**Reading an antibody interface, one substitution at a time**

Let's begin with target H43, the only histidine in this protein. It sits on a helix, and in the starting model two antibody tyrosines, HC Y103 and HC Y110, lie against it. The target is the SB domain-containing protein from Pentapetalae, perhaps one domain of a longer chain. The binder is an antibody Fv: HC is its heavy chain, LC its light chain.

Around H43 the site is mixed. Target K64, K67 and E71 put charges of both signs along a helix, L74 offers a greasy patch, and the chain ends in a flexible-looking tail, E78 to Y81. At the start, HC S52 and HC S55 hydrogen-bond to target E71, HC L54 lies among the lysines, and LC R31 covers the tail.

All of this, structures and outcomes alike, is computed rather than measured, and whether any design really binds is unknown. Residues are numbered sequentially along each chain.

Target sequence: MLSEQIGEVANAIKKMSQNQLDVAELYKEVMEIEGFDEATLAHAFDYLVDKERVAKAFIVKSVKLKKLWLEDFLNRRESGY

Starting design, our first parent sequence: VH: QVQLVQSGAEVKKPGSSVKVSCKASGGTRNYYDISWVRQAPGQGLEWMGWISLLSGKNNYAQKFQGRVIITADESSNTAYMELNSLKSEDTAVYYCAKSYWYYDSSSGYYYYTPFDIWGQGTMVTVSS VL: DIVLTQTPLSLPVSLGDQASISCRSSQSLLRSNGNTYLHWYLQKPGQSPKLLIYKVSNRFSGVPDRFSGSGSGTDFTLKISRVEAEDLGVYFCSQLGKKHATTFGAGTKLELK

Structure prediction before any mutation:
């Protein structure tokens, strides 16, 4: 029936959306991190939004592990040395 | 605003050790790196090493390798500097100082900030 | 290893004088990112050092505009356009090296004649 086919399509769309990166959630999770300046957090967010698998892993990290990730991110990006 | 408060003055005998504390307070839960810098009477400034208050990653000046141990306690936001096998030449004021990573959006580069905040200093006297 | 050489080691002045302090590096401090991590600190008698100038020419917050920094490569200068009593003390240049290692110059004592 037509209503059943619509339900199947809606379920498929829901499953696809459950696997997509939630950019609004990523932004919130990054920008709420304490101990780093806003410019640093904004730059890390821009990096993460372009790296979907890394961003998904970041979102599920504990607050401490997110901070350690940021410290490592900064260390790897030190230039001129 | 962040303040760095150090432990009090110490008098030590040659061959012993000293452990000086540096507590970061007065700010939000900001994570910083703490460097240790000493100054012998009438002398200039000498960098000893640094530690991350977040990760505990550290590095020491070559001169102090094997004698200095720099540690951190994240829960109390405190760094420690321990100097072993003390000699009279180790008589100095020991400072802690704060640094952190800064992103410069105009250049697109990160840099390690200068020491914008210093502790009050801890006099360590090594005498027989 | 980078050595910073400050001249003069002692600079006697009268209040209102212009003062000029030199810091010379044994190697260029220009990084590949175009920045130079050469900083200046003032240590007043009995006090901890305080940051004055960062990255050659940038005044730290609260530092009066009579302080200016300049230079590039290996040669750097701190100038005070009109010395005030609160400016007396020892001035140190510093640089940031590998693995965040810091090197200081020997210091320049700004003192009254």
């Amino acid at each position: 029936m037509l209503s059943e086919q619509i339900g199947e399509v809606a379920n498929a769309i829901k499953k696809m959306s459950q696997n997509q990166l939630d950019v609004a959630e990523l932004y919130k999770e990054v920008m709420e991190i304490e101990g780093f300046d806003e410019a640093t957090l904004a730059h890390a967010f821009d990096y993460l939004v372009d790296k979907e698998r890394v961003a998904k892993a970041f979102i599920v990290k504990s607050v401490k592990l997110k901070k350690l990730w940021l410290e490592d991110f900064l260390n790897r990006r030190e230039s001129g040395y | 605003q962040v303040q760095l408060v150090q432990s009090g003055a110490e008098v030590k005998k040659p061959g012993s050790s000293v452990k000086v504390s540096c507590k970061a307070s007065g700010g939000t839960r900001n994570y910083y790196d703490i460097s240790w810098v000493r100054q012998a009477p009438g002398q200039g400034l000498e960098w000893m090493g640094w530690i991350s208050l977040l990760s505990g990653k550290n590095n020491y000046a070559q001169k102090f390798q094997g004698r200095v141990i720099i540690t951190a306690d994240e829960s109390s936001n405190t760094a420690y500097m321990e100097l072993n096998s003390l000699k009279s030449e180790d008589t100095a004021v020991y400072y802690c100082a704060k640094s952190y990573w800064y992103y410069d959006s105009s250049s697109g580069y990160y840099y390690y900030t200068p020491f914008d905040i210093w502790g009050q200093g801890t006099m360590v006297t090594v005498s027989s | 290893d980078i050595v910073l050489t400050q001249t003069p080691l002692s600079l006697p002045v009268s209040l209102g004088d212009q003062a000029s302090i030199s810091c010379r590096s044994s190697q260029s401090l220009l990084r590949s990112n175009g920045n130079t991590y050469l900083h200046w600190y003032l240590q007043k008698p009995g006090q901890s050092p305080k940051l004055l100038i960062y990255k050659v020419s940038n005044r730290f917050s609260g530092v009066p505009d009579r302080f200016s920094g300049s230079g590039s490569g290996t040669d750097f200068t701190l100038k005070i356009s009109r010395v005030e009593a609160e400016d007396l003390g020892v001035y140190f240049c510093s640089q940031l090296g590998k693995k965040h290692a810091t090197t200081f110059g020997a210091g320049t004592k700004l003192e009254l004649k």

1. Note on HC Y100P + HC Y103T: predicted binding goes down. Both residues sit in CDR-H3. In the parent sequence Y103 packs against target A39 and H43, while Y100 has no steady contact. The variant's model is too uncertain to show what replaces them. My inference is that threonine, small and without a ring, covers H43 poorly. The starting design remains the parent.

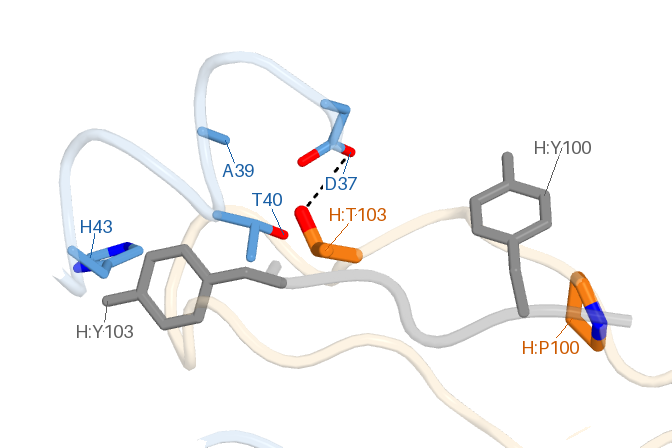
Close-up of HC Y103T and HC Y100P near target D37, A39, T40 and H43, with the old side chains in gray, the new ones in orange and the target's residues in blue. Throughout, dashed lines are the polar contacts of just the one model drawn; some don't hold up in repeat predictions, and the text doesn't count them.

2. Binding after HC W101P + LC R31K is predicted to be weaker. W101, in CDR-H3, packs on target L74, N75 and E78 and hydrogen-bonds to N75. R31, in CDR-L1, lies over target G80 and Y81. Lysine keeps arginine's positive charge, whereas proline is much smaller than tryptophan. The new contacts can't be read reliably, so nothing here tells us which substitution matters. The parent sequence stays.

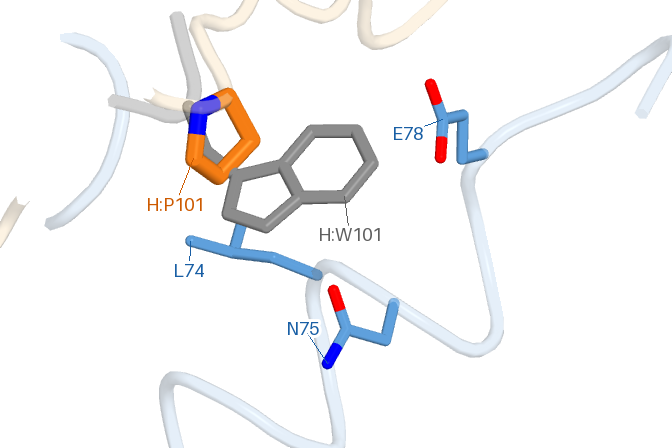
Close-up of HC W101P beside target L74, N75 and E78.

3. The HC L54F + HC S55I variant is predicted to lose affinity for the target. These CDR-H2 neighbours do different jobs: L54 packs among target K64, K67, L68 and E71, and S55 hydrogen-bonds to E71. No trustworthy placement emerges for the new side chains. Isoleucine has no polar group to offer E71, which probably contributes to the loss. Again, the parent sequence is unchanged.

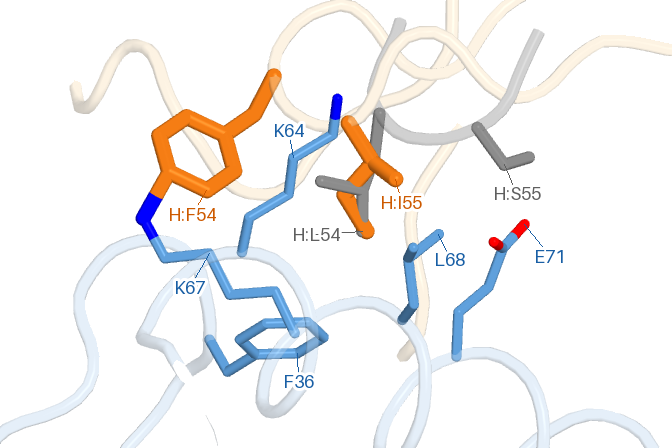
Close-up of HC L54F and HC S55I near target F36, K64, K67, L68 and E71.

4. The binder is altered by HC K57A + HC Y102N + LC S32H. Its grip on the target is thereby loosened, the prediction says. K57, in CDR-H2, only grazes target N75, and Y102, in CDR-H3, has no steady contact. LC S32, in CDR-L1, is the busier one: its side chain hydrogen-bonds to the backbone of target G80. The replacements can't be placed with confidence. Histidine may simply be too bulky for serine's spot. We keep the same parent.

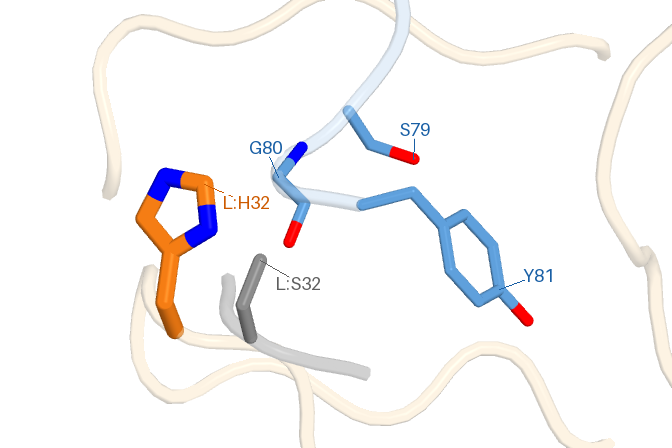
Close-up of LC S32H by target S79, G80 and Y81.

5. With HC S52F + HC W101F applied, predicted binding to the target is reduced. S52, in CDR-H2, hydrogen-bonds to target E71; W101, in CDR-H3, packs on L74, N75 and E78 and hydrogen-bonds to N75. The variant's own contacts are unresolved. Phenylalanine can't hydrogen-bond through its side chain, so both polar links are likely lost, though the pair doesn't say which counts more. The parent sequence carries on as before.

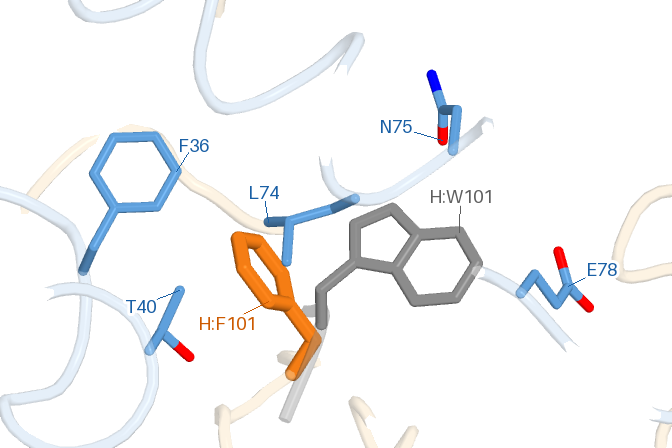
Close-up of HC W101F, laid onto the earlier design's pose, with target F36, T40, L74, N75 and E78.

6. Owing to HC L54Y + HC Y110V, the complex is expected to weaken. L54, in CDR-H2, lies among target K64, K67, L68 and E71. Y110, in CDR-H3, packs on target H43, L74 and R77 and hydrogen-bonds to H43. Valine gives up both ring and hydroxyl, but how much that costs is left open, because the model doesn't settle. At position 54, a ring may be too large for leucine's place. The parent is retained.

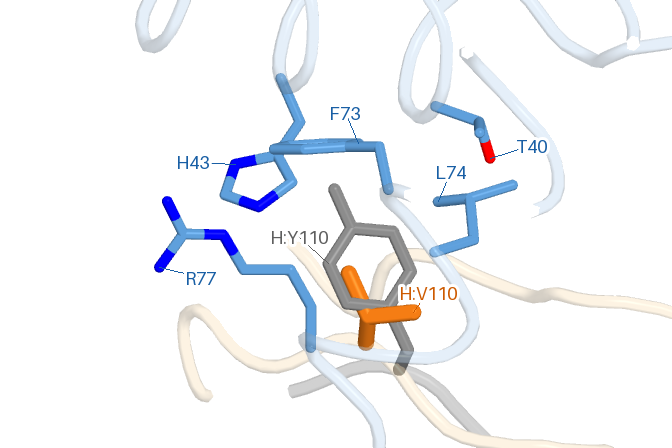
Close-up of HC Y110V around target T40, H43, F73, L74 and R77.

7. Note on HC W101Q + HC Y103N + HC Y110F: predicted binding goes down. All three lie in CDR-H3. W101 covers target L74, N75 and E78, Y103 packs on A39 and H43, and Y110 reaches H43, L74 and R77. Phenylalanine keeps Y110's ring but drops the hydroxyl that bonds to H43. The new contacts are not dependable. As in step 1, losing the ring at 103 is a plausible cost, though not an isolated one. The parent sequence holds.

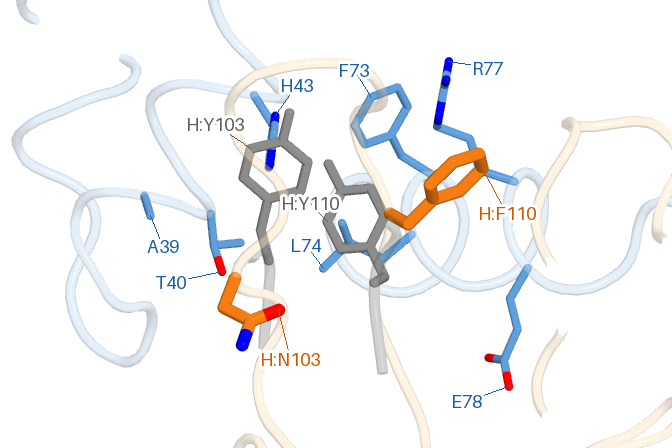
Close-up of HC Y110F and HC Y103N near target A39, T40, H43, F73, L74, R77 and E78.

8. Binding after HC N30D + HC D33L is predicted to be stronger. Both positions are in CDR-H1. D33 had been sitting close to target E71, negative beside negative; L33 makes no steady contact at all. D30 still packs on target G35, as N30 did, but now has a like charge nearby in E34. Elsewhere, HC Y110 picks up target T40. The likeliest reason is relief of the repulsion at E71, though the two substitutions were not separated. Both go forward, and this variant becomes the parent sequence.

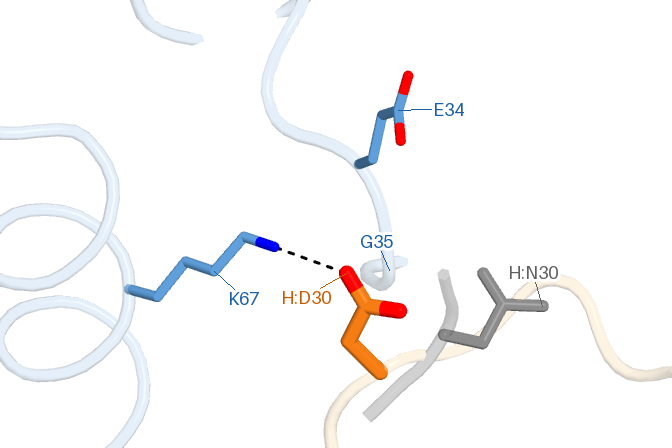
Close-up of HC N30D with target E34, G35 and K67.

9. The HC R29G + HC L54F + HC Y112F variant is predicted to lose affinity for the target. In the new parent R29, in CDR-H1, packs on target G35 and forms a salt bridge with D37. L54, in CDR-H2, keeps its place among K64, K67, L68 and E71, and Y112, in CDR-H3, lightly touches N75 and E78. The replacements have no reliable pose. Glycine has no charge to pair with D37, a probable part of the loss. The step 8 design remains the parent.

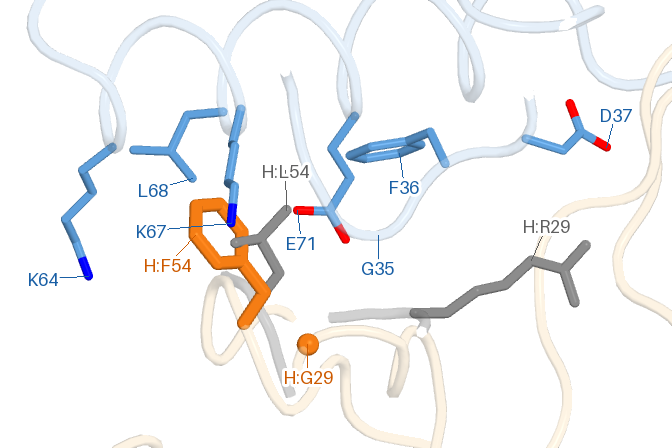
Close-up of HC L54F and HC R29G near target G35, F36, D37, K64, K67, L68 and E71.

10. The binder is altered by HC S55G + HC Y110Q. Its grip on the target is thereby greatly loosened, by prediction. S55, in CDR-H2, hydrogen-bonds to target E71. Y110, in CDR-H3, packs on T40, H43, F73, L74 and R77, hydrogen-bonds to H43, and pairs backbone to backbone with R77 and S79. What the variant does instead is unclear. Glycine, like isoleucine in step 3, can't replace serine's hydroxyl at E71, which may explain part of this large drop. The parent sequence stands.

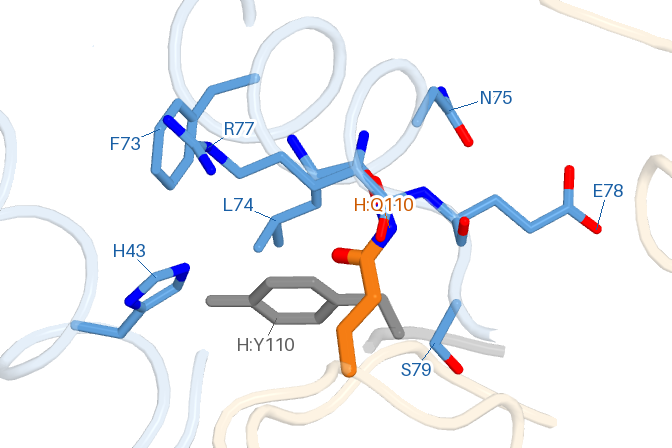
Close-up of HC Y110Q among target H43, F73, L74, N75, R77, E78 and S79.

11. With HC R29H + HC Y110E applied, predicted binding to the target is reduced. R29, in CDR-H1, pairs with target D37; Y110, in CDR-H3, has the same broad contacts as in step 10. The model can't fix either new side chain. Histidine is usually less positively charged than arginine, so a weaker hold on D37 is a fair guess, but glutamate's share can't be separated. Neither substitution is kept.

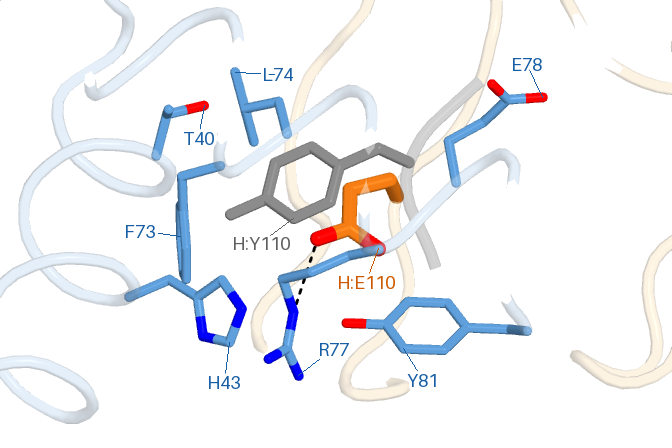
Close-up of HC Y110E among target T40, H43, F73, L74, R77, E78 and Y81.

12. Owing to HC Y110A + LC N33T, the complex is predicted to stay about as strong as before. That is curious, because A110 in CDR-H3 only brushes target R77, E78 and S79, far less than tyrosine covered. In CDR-L1, position 33 trades a light touch on S79 for one on G80. The backbone of LC L96 gains a hydrogen bond to target Y81, which may offset some of the loss, but the contacts don't fully explain the result. The parent sequence is not replaced.

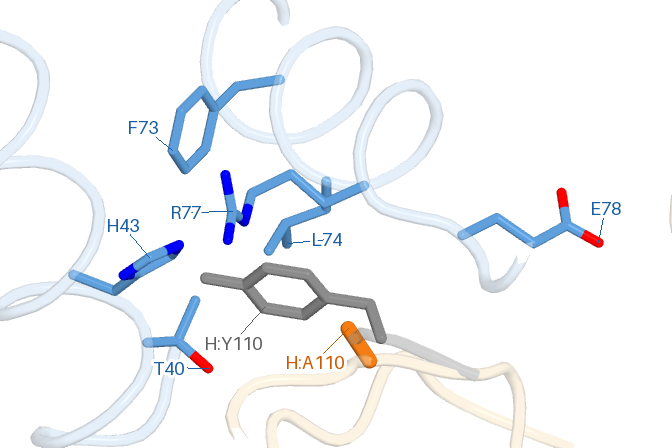
Close-up of HC Y110A with target T40, H43, F73, L74, R77 and E78.

13. Note on HC Y31G + HC W101F: predicted binding goes down. Y31, in CDR-H1, packs on target G35 and F36. W101, in CDR-H3, packs on L74, N75 and E78. No clear contacts can be assigned to the variant. Glycine has no side chain to cover F36, a reasonable suspect, with W101F as the other. The parent is still the step 8 design.

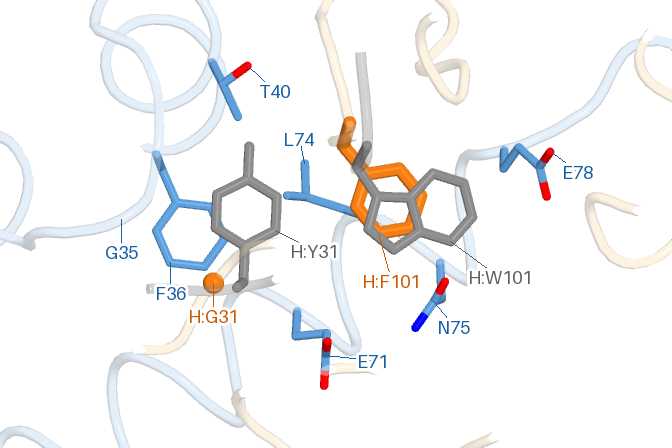
Close-up of HC W101F and HC Y31G near target G35, F36, T40, E71, L74, N75 and E78.

14. Binding after LC N33D + LC H100R is predicted to be stronger. In CDR-L1, N33 lightly touched target S79; D33 hydrogen-bonds to it. In CDR-L3, H100 packed on and hydrogen-bonded to target E78; R100 still packs there, adds a salt bridge with E78, and hydrogen-bonds to N75. Arginine's full positive charge suits acidic E78, the likely reason, though D33 may share the credit. Both substitutions join the parent sequence.

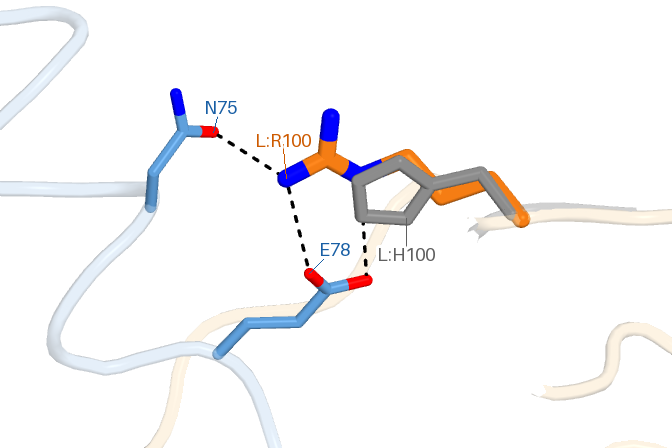
Close-up of LC H100R beside target N75 and E78.

15. The HC W101P + HC Y102K + LC Y37F variant is predicted to gain affinity for the target. In CDR-H3, P101 keeps L74 but gives up N75 and E78, and position 102 has no steady contact before or after. In CDR-L1, F37 packs on target S79 just as Y37 did. Meanwhile HC Y31 now packs on and hydrogen-bonds to target E71, and HC Y112 packs on L74. Those gains may outweigh what tryptophan gave, but no single substitution can be credited. All three are carried forward.

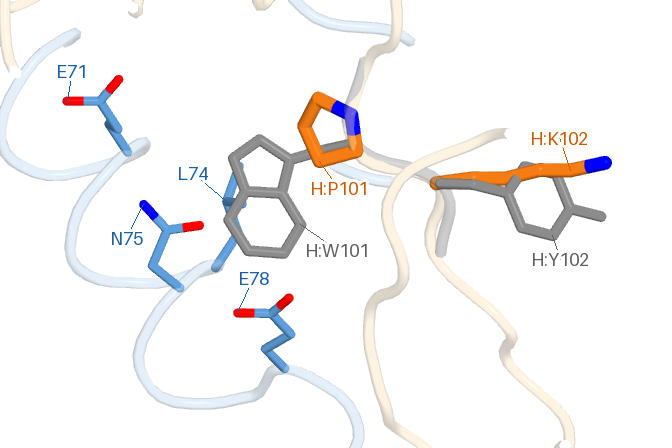
Close-up of HC W101P and HC Y102K near target E71, L74, N75 and E78.

That last variant is the overall best, predicted to bind far better than the starting design. It carries HC N30D, D33L, W101P and Y102K, with LC N33D, Y37F and H100R.

Final design: VH: QVQLVQSGAEVKKPGSSVKVSCKASGGTRDYYLISWVRQAPGQGLEWMGWISLLSGKNNYAQKFQGRVIITADESSNTAYMELNSLKSEDTAVYYCAKSYPKYDSSSGYYYYTPFDIWGQGTMVTVSS VL: DIVLTQTPLSLPVSLGDQASISCRSSQSLLRSDGNTFLHWYLQKPGQSPKLLIYKVSNRFSGVPDRFSGSGSGTDFTLKISRVEAEDLGVYFCSQLGKKRATTFGAGTKLELK

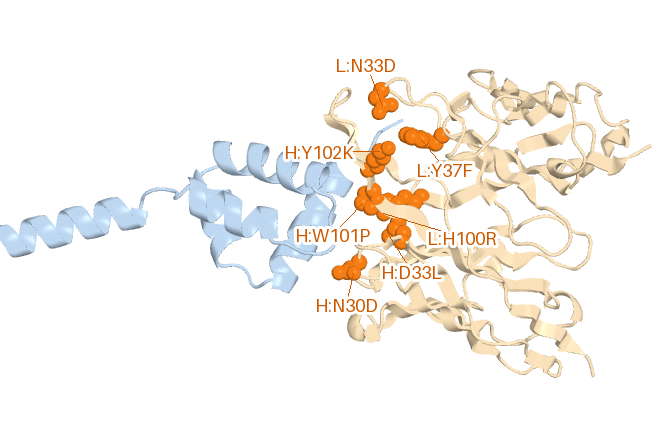
The whole final complex, with the target in pale blue, the binder in pale orange and the side chains that differ from the start as orange spheres.

So what does this target want from a binder? The predictions favor small hydroxyl side chains at HC 52 and 55, facing target E71, and leucine at HC 54, where phenylalanine and tyrosine appear only in weaker variants. Near E71, it looks wise to avoid another acid. Around H43, an aromatic residue at HC 103 is favored over small or polar ones. Tyrosine at HC 110 makes the broadest contacts, yet alanine there came out about even, so its ring may not be essential.

At the tail, the predictions favor a positive residue at LC 100 to meet E78, a hydrogen-bonding one at LC 33 for S79, and small serine at LC 32 beside G80. HC 101 is a caution: proline appears in both a weaker and a stronger variant, so its company matters. Most substitutions came in groups, so hold these lessons as leads to be tested singly.